The target is a protein-tyrosine-phosphatase from Actinomycetes, an enzyme that removes phosphate from tyrosine. Its site combines loops rich in polar and aromatic residues with a neighboring, largely hydrophobic helical surface.

Target sequence: MIHVTFVCTGNICRSPMAERIFAEHVRREGLGDRVRVTSAGTHGYHVGDGADPRTDKVLEAAGYPTGHRAAQVGDDHLSADLVVPLDTGHDRILARLGVPAERRRLLRSFDPRADGDSVPDPYYGDVTDFELVRDQIEAAVPGLLDWVREN

Starting nanobody: EVQLVESGGGLVRAGGSLRLSCAASLRTPDIYIIEFGWFRQDPGKEREFVAAIDWEFGSTSYPDSVKGRFTISKDNARNAVYLQMNNLKPEDTAVYYCAVDIIDTDDKSLKAYWGQGTQVTVSS

Predicted structure:
């Protein structure tokens, strides 16, 4: 089973959204028996908490499931076949944690039309910032599915 | 591996100021410090985030409840952080905890360490 994990800071905004969206697309494509999707945070402040209410709101609005609980990056995530940092700061931390470059790919690198490397942190913004995060994640889904099909 | 020692708490009148200090004792150079933070907790309540500072880049964050009144700062040479608390209010009364998130570069793991806390009491 292929393990894909998404990593952001607190695992309440960006990476839970990526997990929920990608897991749903994996299910819709009939890949659920082949692909395991998780997410985690580089920081432990929110472990055990649910996702940010605005994360849940934009997921529900687009028909994606909710119910995420925050986790901190551990051995399970570090051993994933693909580790997907949401921004370059997360990528640097994963490198220091020993994840080799061939297993780390920035989320936006899967979107050939992306104009930047990082998904911005929406925490201090409003719902429209969370909608942008959702749109950027969705734009990366086809590339992520292609990666999973090829591996 | 990491010990955190807080100081600077005490009793102060509303409108007053206090400066908390937290010094980290590092036992090995195989540690990469990600972030220091300050948290506070009233008896019977959940711990509340107060301030954080990214160790490498120095960016800071605060909740609205303290923004503009509290300032976190660091001294990399001493492995220390400070919390300057101005215009204190009775609702700021709590035990204040210093915390650090690190990467242990020997075993490639994320670890968090917490201080034992220092009491801040703000009288009306």
């Amino acid at each position: 089973m292929i393990h894909v994990t998404f990593v952001c800071t607190g695992n309440i905004c960006r990476s839970p959204m990526a997990e929920r969206i990608f897991a749903e697309h994996v299910r819709r494509e009939g890949l659920g028996d082949r692909v395991r999707v998780t997410s985690a945070g580089t920081h432990g402040y929110h472990v055990g908490d649910g996702a940010d209410p605005r994360t849940d709101k934009v997921l529900e609005a687009a028909g994606y499931p909710t119910g995420h609980r925050a986790a901190q990056v551990g051995d399970d995530h570090l051993s994933a076949d693909l580790v997907v940092p949401l921004d370059t700061g997360h990528d640097r931390i994963l490198a220091r944690l020993g994840v080799p470059a061939e297993r780390r790919r920035l989320l936006r690198s899967f979107d050939p039309r992306a104009d930047g490397d990082s998904v911005p942190d929406p925490y201090y913004g409003d719902v429209t910032d969370f909608e942008l995060v959702r749109d950027q994640i969705e734009a990366a889904v086809p590339g992520l599915l292609d990666w999973v099909r090829e591996n | 591996e990491v010990q955190l020692v807080e100081s600077g708490g005490g009793l102060v009148r509303a409108g007053g100021s206090l400066r908390l200090s937290c010094a980290a004792s590092l036992r090995t150079p195989d540690i990469y410090i990600i972030e220091f933070g300050w948290f506070r907790q009233d008896p019977g309540k959940e711990r509340e985030f107060v301030a954080a500072i990214d160790w490498e880049f120095g960016s800071t964050s605060y909740p609205d409840s303290v923004k503009g009144r509290f300032t976190i700062s660091k001294d990399n040479a001493r492995n220390a952080v400070y919390l300057q608390m101005n215009n204190l209010k009775p609702e700021d009364t709590a035990v204040y905890y210093c915390a650090v998130d690190i990467i242990d570069t020997d075993d490639k793991s994320l670890k968090a360490y917490w201080g034992q806390g220092t009491q801040v009491t703000v009288s009306s």

Residues are numbered sequentially along each chain, not by an antibody scheme. At the start, binder E35 and D101 meet target loop residue H43, while binder I34, I103 and L110 cover the helical patch of target I93, R96 and L97. All structures and outcomes here come from a model, and none from an experiment.

## Design 1: Y32H

What happens when CDR1 takes the mutation Y32H?

Prediction: The design ranks lower than the start, which remains the running best. Binder Y32 lies against target R96, whereas the variant cannot be placed reliably. Histidine's smaller ring may offer the arginine less surface in this setting.

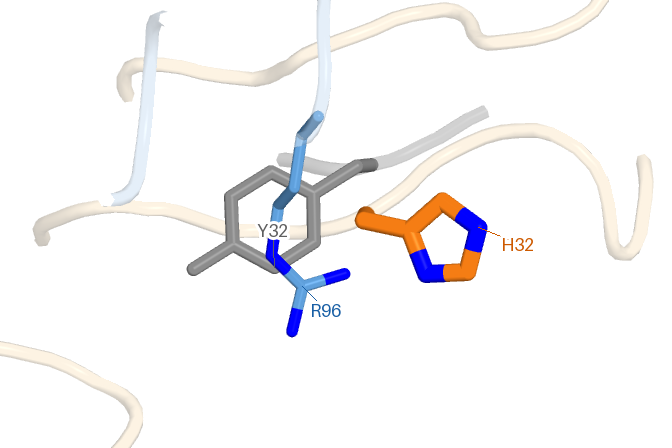
Y32H beside target R96, with the old side chain gray, the new one orange and the target's residues blue. Only one of the repeated predictions is pictured each time, with dashes for its possible hydrogen bonds; the text follows the consensus of the predictions, so the two can differ.

## Design 2: I34V and I103F

How does I34V in CDR1 fare with I103F in CDR3?

Prediction: This is a poorer predicted binder than the start. Binder I34 rests on target I93, and binder I103 on target R96 and L97. The variant has no dependable pose, so a misfit from the shorter valine or bulkier phenylalanine is only a guess.

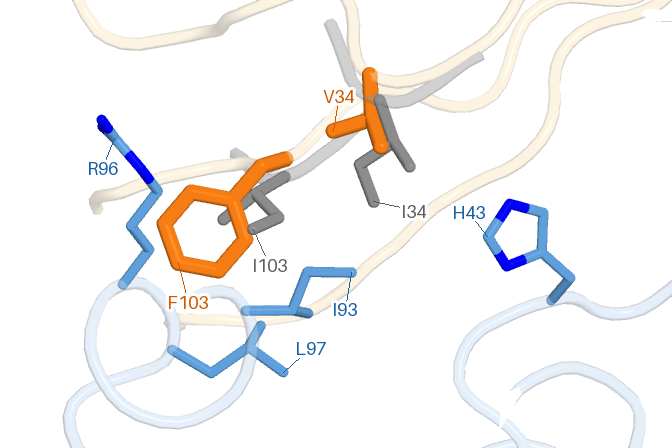
I34V and I103F overlaid on the earlier pose, near target H43, I93, R96 and L97.

## Design 3: I34L, D101Q and T105L

What do I34L, D101Q and T105L do together?

Prediction: The design ranks far higher and becomes the running best. Binder L34 reaches target H43 as well as I93. Binder Q101 trades aspartate's packing on target H43 for a hydrogen bond to Q72, and binder L105 meets target R96, where threonine had no lasting partner.

The pose shifts, bringing binder F49 and A52 onto target Y45 and moving binder E35's hydrogen bond from target H43 to the G44 backbone. A neutral amide that both donates and accepts hydrogen bonds may suit these loops, though the three mutations share the credit.

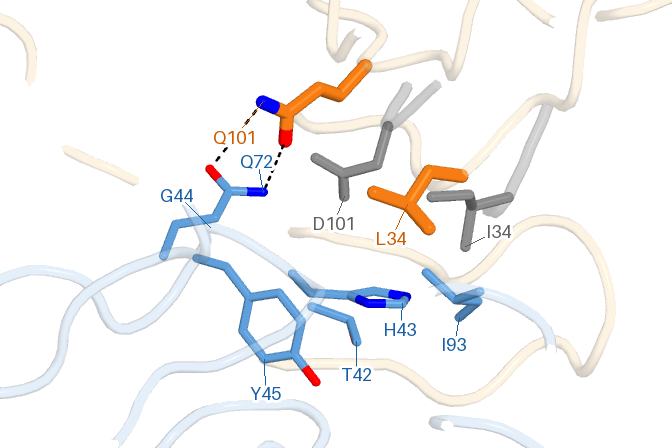
D101Q and I34L among target H43, G44, Y45, Q72 and I93.

## Design 4: S61G and D107R

Where does S61G in CDR2 with D107R in CDR3 rank?

Prediction: It ranks worse than the running best. Binder S61 lies against target Y45, while glycine only grazes target Y124. Binder F49 and A52 also leave target Y45, which may explain the drop. Neither residue at binder position 107 holds a contact.

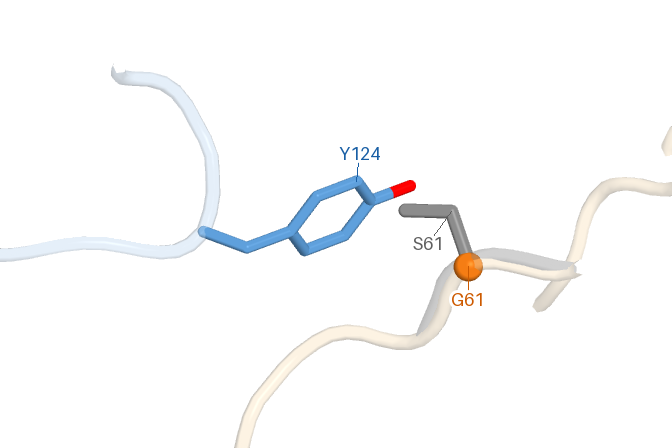
S61G near target Y124, with the old binder overlaid on the new pose.

## Design 5: L34I and Q101D

What if L34I and Q101D restore two starting residues?

Prediction: The pair is predicted to diminish binding sharply. Binder I34 retains only target I93, and binder D101 packs against target H43 without the bond to Q72. Binder F49 and A52 come off target Y45. Since T105L is still present, it cannot account for the gain of design 3 by itself.

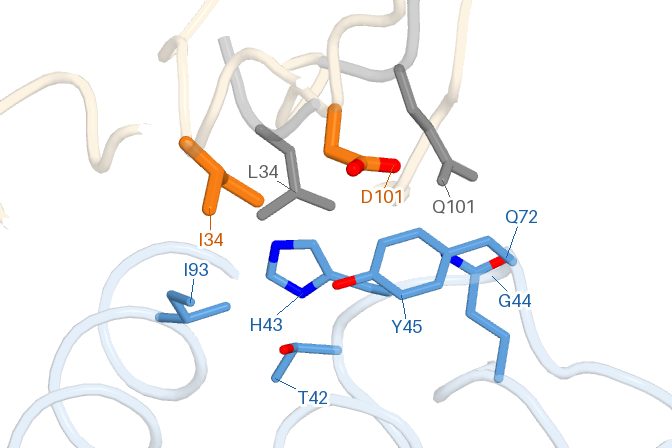
Q101D and L34I among target H43, G44, Y45, Q72 and I93.

## Design 6: K108R and L110E

How does CDR3 respond to K108R and L110E?

Prediction: The design is far inferior by the score. In the running best, binder K108 lies along target R96, L97 and G98, and binder L110 touches target Q72 and L97. No trustworthy pose emerges for the variant. A carboxylate against the target's leucine is a plausible cost, but the arginine may contribute.

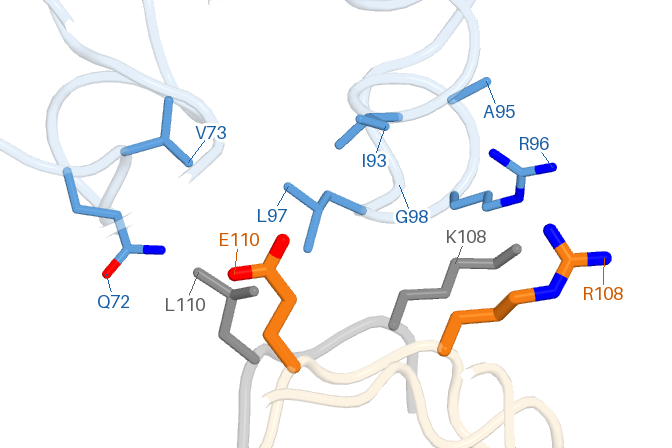
K108R and L110E overlaid on the earlier pose, near target Q72, R96, L97 and G98.

## Design 7: Y32H and F36M

What comes of combining Y32H with F36M in CDR1?

Prediction: The design ranks better, and both mutations carry forward. Binder H32 only brushes target R96, where tyrosine packed, and binder M36 grazes target Y45, where phenylalanine had no stable contact.

The shifted pose may matter more: target Y45 leaves binder F49 and A52, meets binder A99 and bonds to the backbone of binder E35. Y32H ranks lower alone, but on a different background, so F36M cannot be singled out.

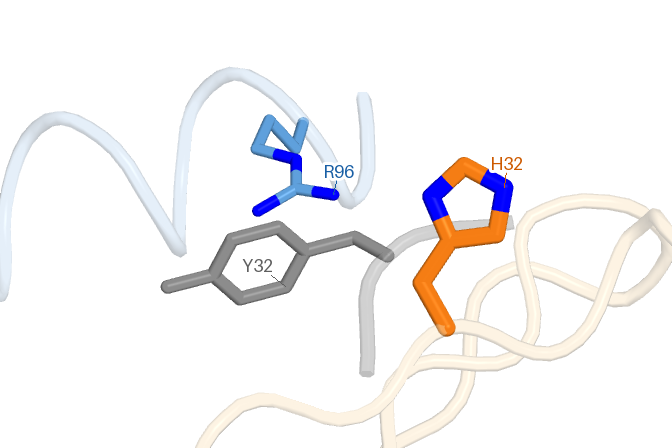
Y32H beside target R96.

## Design 8: Q101E and A112V

What is the effect of Q101E and A112V in CDR3?

Prediction: The result is a much poorer predicted binder. In the running best, binder Q101 hydrogen-bonds to the target's T42 and G44 backbone, Y45 and Q72. Glutamate keeps only the packing on target H43, perhaps because its charged side chain cannot donate hydrogen bonds. Valine at binder position 112 touches target Y45 instead of G44.

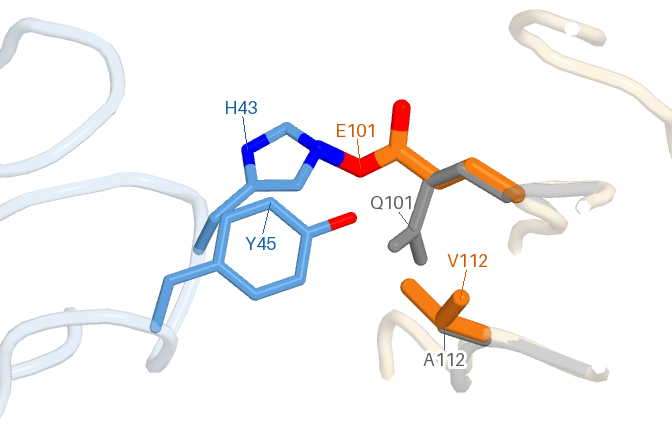
Q101E and A112V near target H43 and Y45, with the old binder overlaid on the new pose.

## Design 9: S61Y and L110Q

How do S61Y and L110Q compare with the running best?

Prediction: Together they rank far lower. Binder S61 sits against target Y124, and binder L110 nestles among target T42, Q72, V73, I93 and L97. The variant's placement is uncertain. Glutamine may be too polar for that largely hydrophobic pocket, or tyrosine too large for the serine's place.

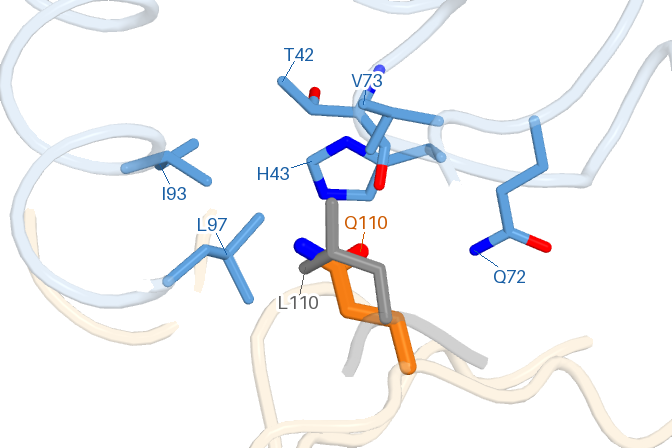
L110Q among target T42, Q72, V73, I93 and L97.

## Design 10: S61G

What does S61G do alone?

Prediction: It is predicted to boost binding and joins the running best. Glycine gives up most of serine's contact with target Y124, while binder F49 gains target Y123. Removing the side chain may let the framework settle closer. Design 4 differs in both background and accompanying mutation, and either could explain the contrast.

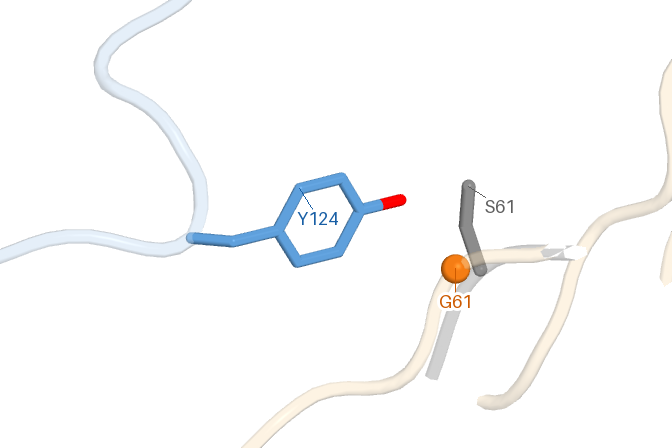
S61G beside target Y124.

## Design 11: F57W and I103L

What follows from F57W in CDR2 and I103L in CDR3?

Prediction: The design ranks much worse. Tryptophan loses binder F57's faint touch on target R92, while leucine covers target R96 and L97 just as binder I103 does. These contacts do not explain so large a drop.

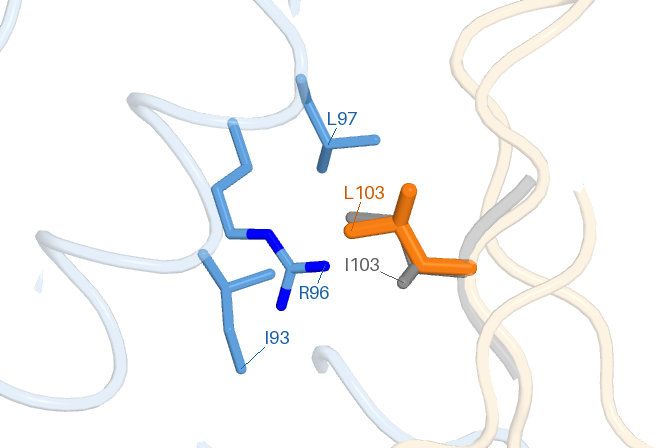
I103L near target I93, R96 and L97.

## Design 12: D106A

Does D106A in CDR3 change the ranking?

Prediction: The design ranks about level, and the running best keeps D106. Neither aspartate nor alanine stays in touch with the target, so this charge appears to matter little.

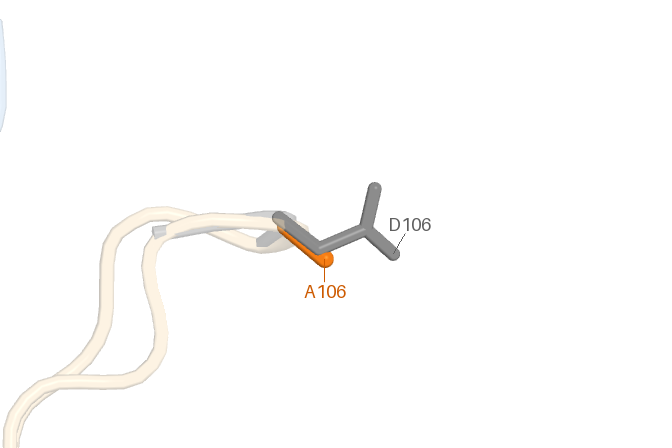
D106A, with no target residue near enough to draw.

## Design 13: M36D, S109W and K111N

How does the trio M36D, S109W and K111N fare?

Prediction: By the score, it is greatly inferior. Before and after, these positions only skim target Y45, L97 and Q72, respectively. Elsewhere, binder L34 loses target H43 and binder Q101 its bond to target T42, although binder L105 gains target R96. The harm may be indirect and cannot be pinned on one mutation.

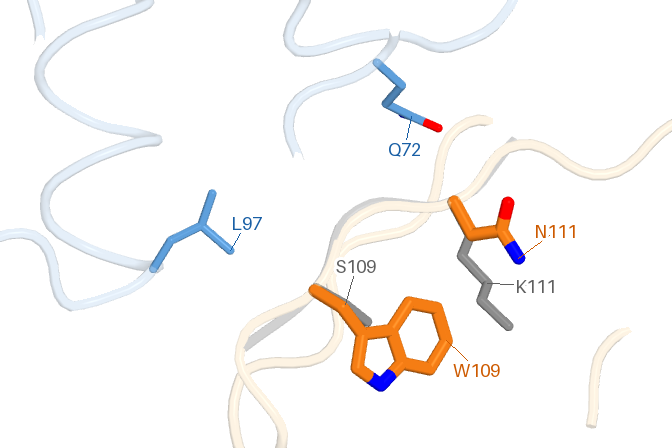
S109W and K111N near target Q72 and L97.

## Design 14: E35S and D107R

What happens with E35S in CDR1 alongside D107R?

Prediction: This is a better predicted binder and the new running best. Binder E35 packs against target H43 and bonds through its backbone to target Y45. Serine keeps that bond and adds hydrogen bonds to both residues, while binder F39 gains target H46.

A short hydroxyl probably fits this loop more closely than a long carboxylate. Binder position 107 still holds no contact, but its contribution is not tested separately.

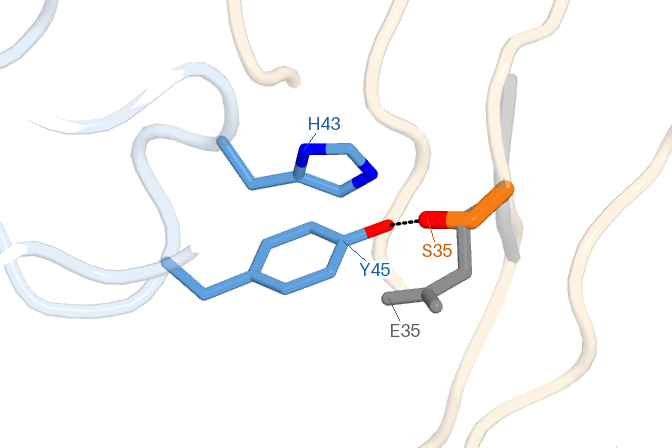
E35S beside target H43 and Y45.

## Design 15: F57L and L110Y

Where do F57L and L110Y place the design?

Prediction: It ranks far lower than the running best. Binder F57 hardly reaches target R92, whereas binder L110 fills the pocket around target V73, I93 and L97. The variant yields no convincing pose. Tyrosine may be too bulky or polar there, though losing F57 could also matter.

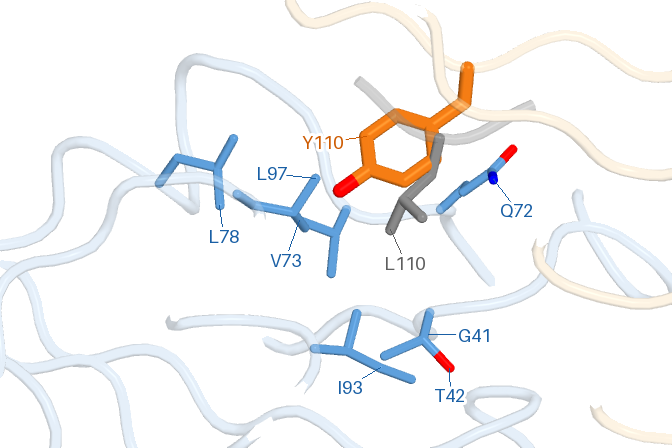
L110Y among target T42, Q72, V73, L78, I93 and L97.

## Design 16: Q101N and A112V

What results from pairing Q101N with A112V?

Prediction: The ranking is essentially unchanged, and the running best stays. Like glutamine, binder N101 packs against target H43 and Y45 and bonds to G44 and Y45, but it misses Q72. Binder V112 keeps target G44 and loses Y45, which now bonds to the backbone of binder M36 and G37 instead of S35. This tolerance suggests that glutamate is the larger problem in design 8.

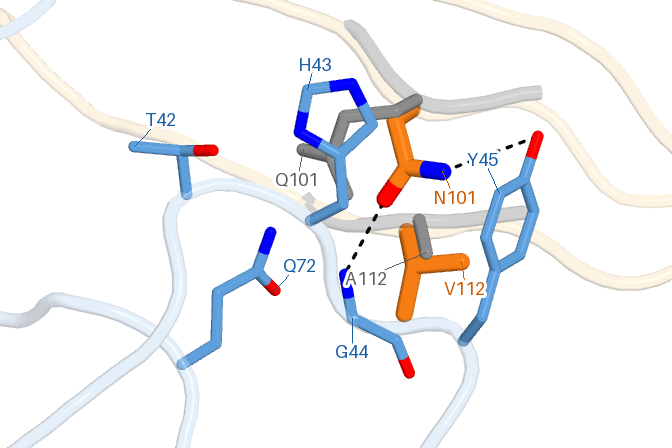
Q101N and A112V near target H43, G44, Y45 and Q72.

## What the predictions favor

The overall best is design 14, which ranks far higher than the start and has a confidently predicted interface. It carries Y32H, I34L, E35S, F36M, S61G, D101Q, T105L and D107R.

Final sequence: EVQLVESGGGLVRAGGSLRLSCAASLRTPDIHILSMGWFRQDPGKEREFVAAIDWEFGSTGYPDSVKGRFTISKDNARNAVYLQMNNLKPEDTAVYYCAVQIIDLDRKSLKAYWGQGTQVTVSS

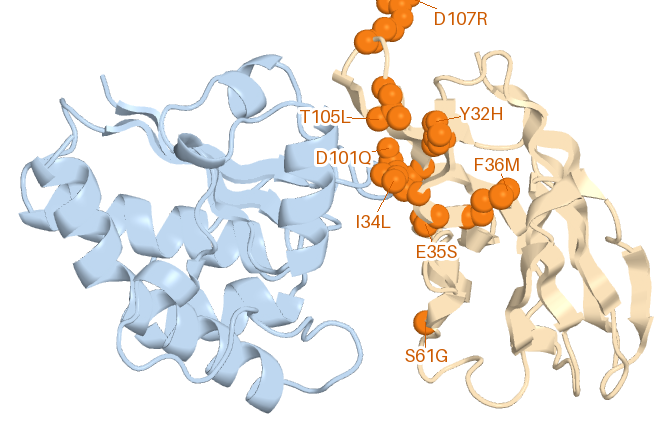
The final complex, with the target pale blue, the binder pale orange and side chains that differ from the start as orange spheres.

At the target's H43–Y45 loop, the predictions favor neutral hydrogen-bonding partners: an amide at binder position 101 and a small hydroxyl at 35, with L34 packing alongside. Binder F39, A99, A112 and W114 surround target Y45. Binder R47 forms a salt bridge with target D49, and binder F49 meets target Y123 and Y124, with glycine preferred at binder position 61 in this pose.

On the helical side, they favor aliphatic side chains: binder I103 against target R96 and L97, and binder L110 in the pocket by target V73, I93 and L97.

They argue against an acid at binder position 101, a charged, polar or aromatic replacement for L110, and changes to I103 or F57. Each warning rests on designs with several mutations, and a mutation's effect can depend on the design that receives it.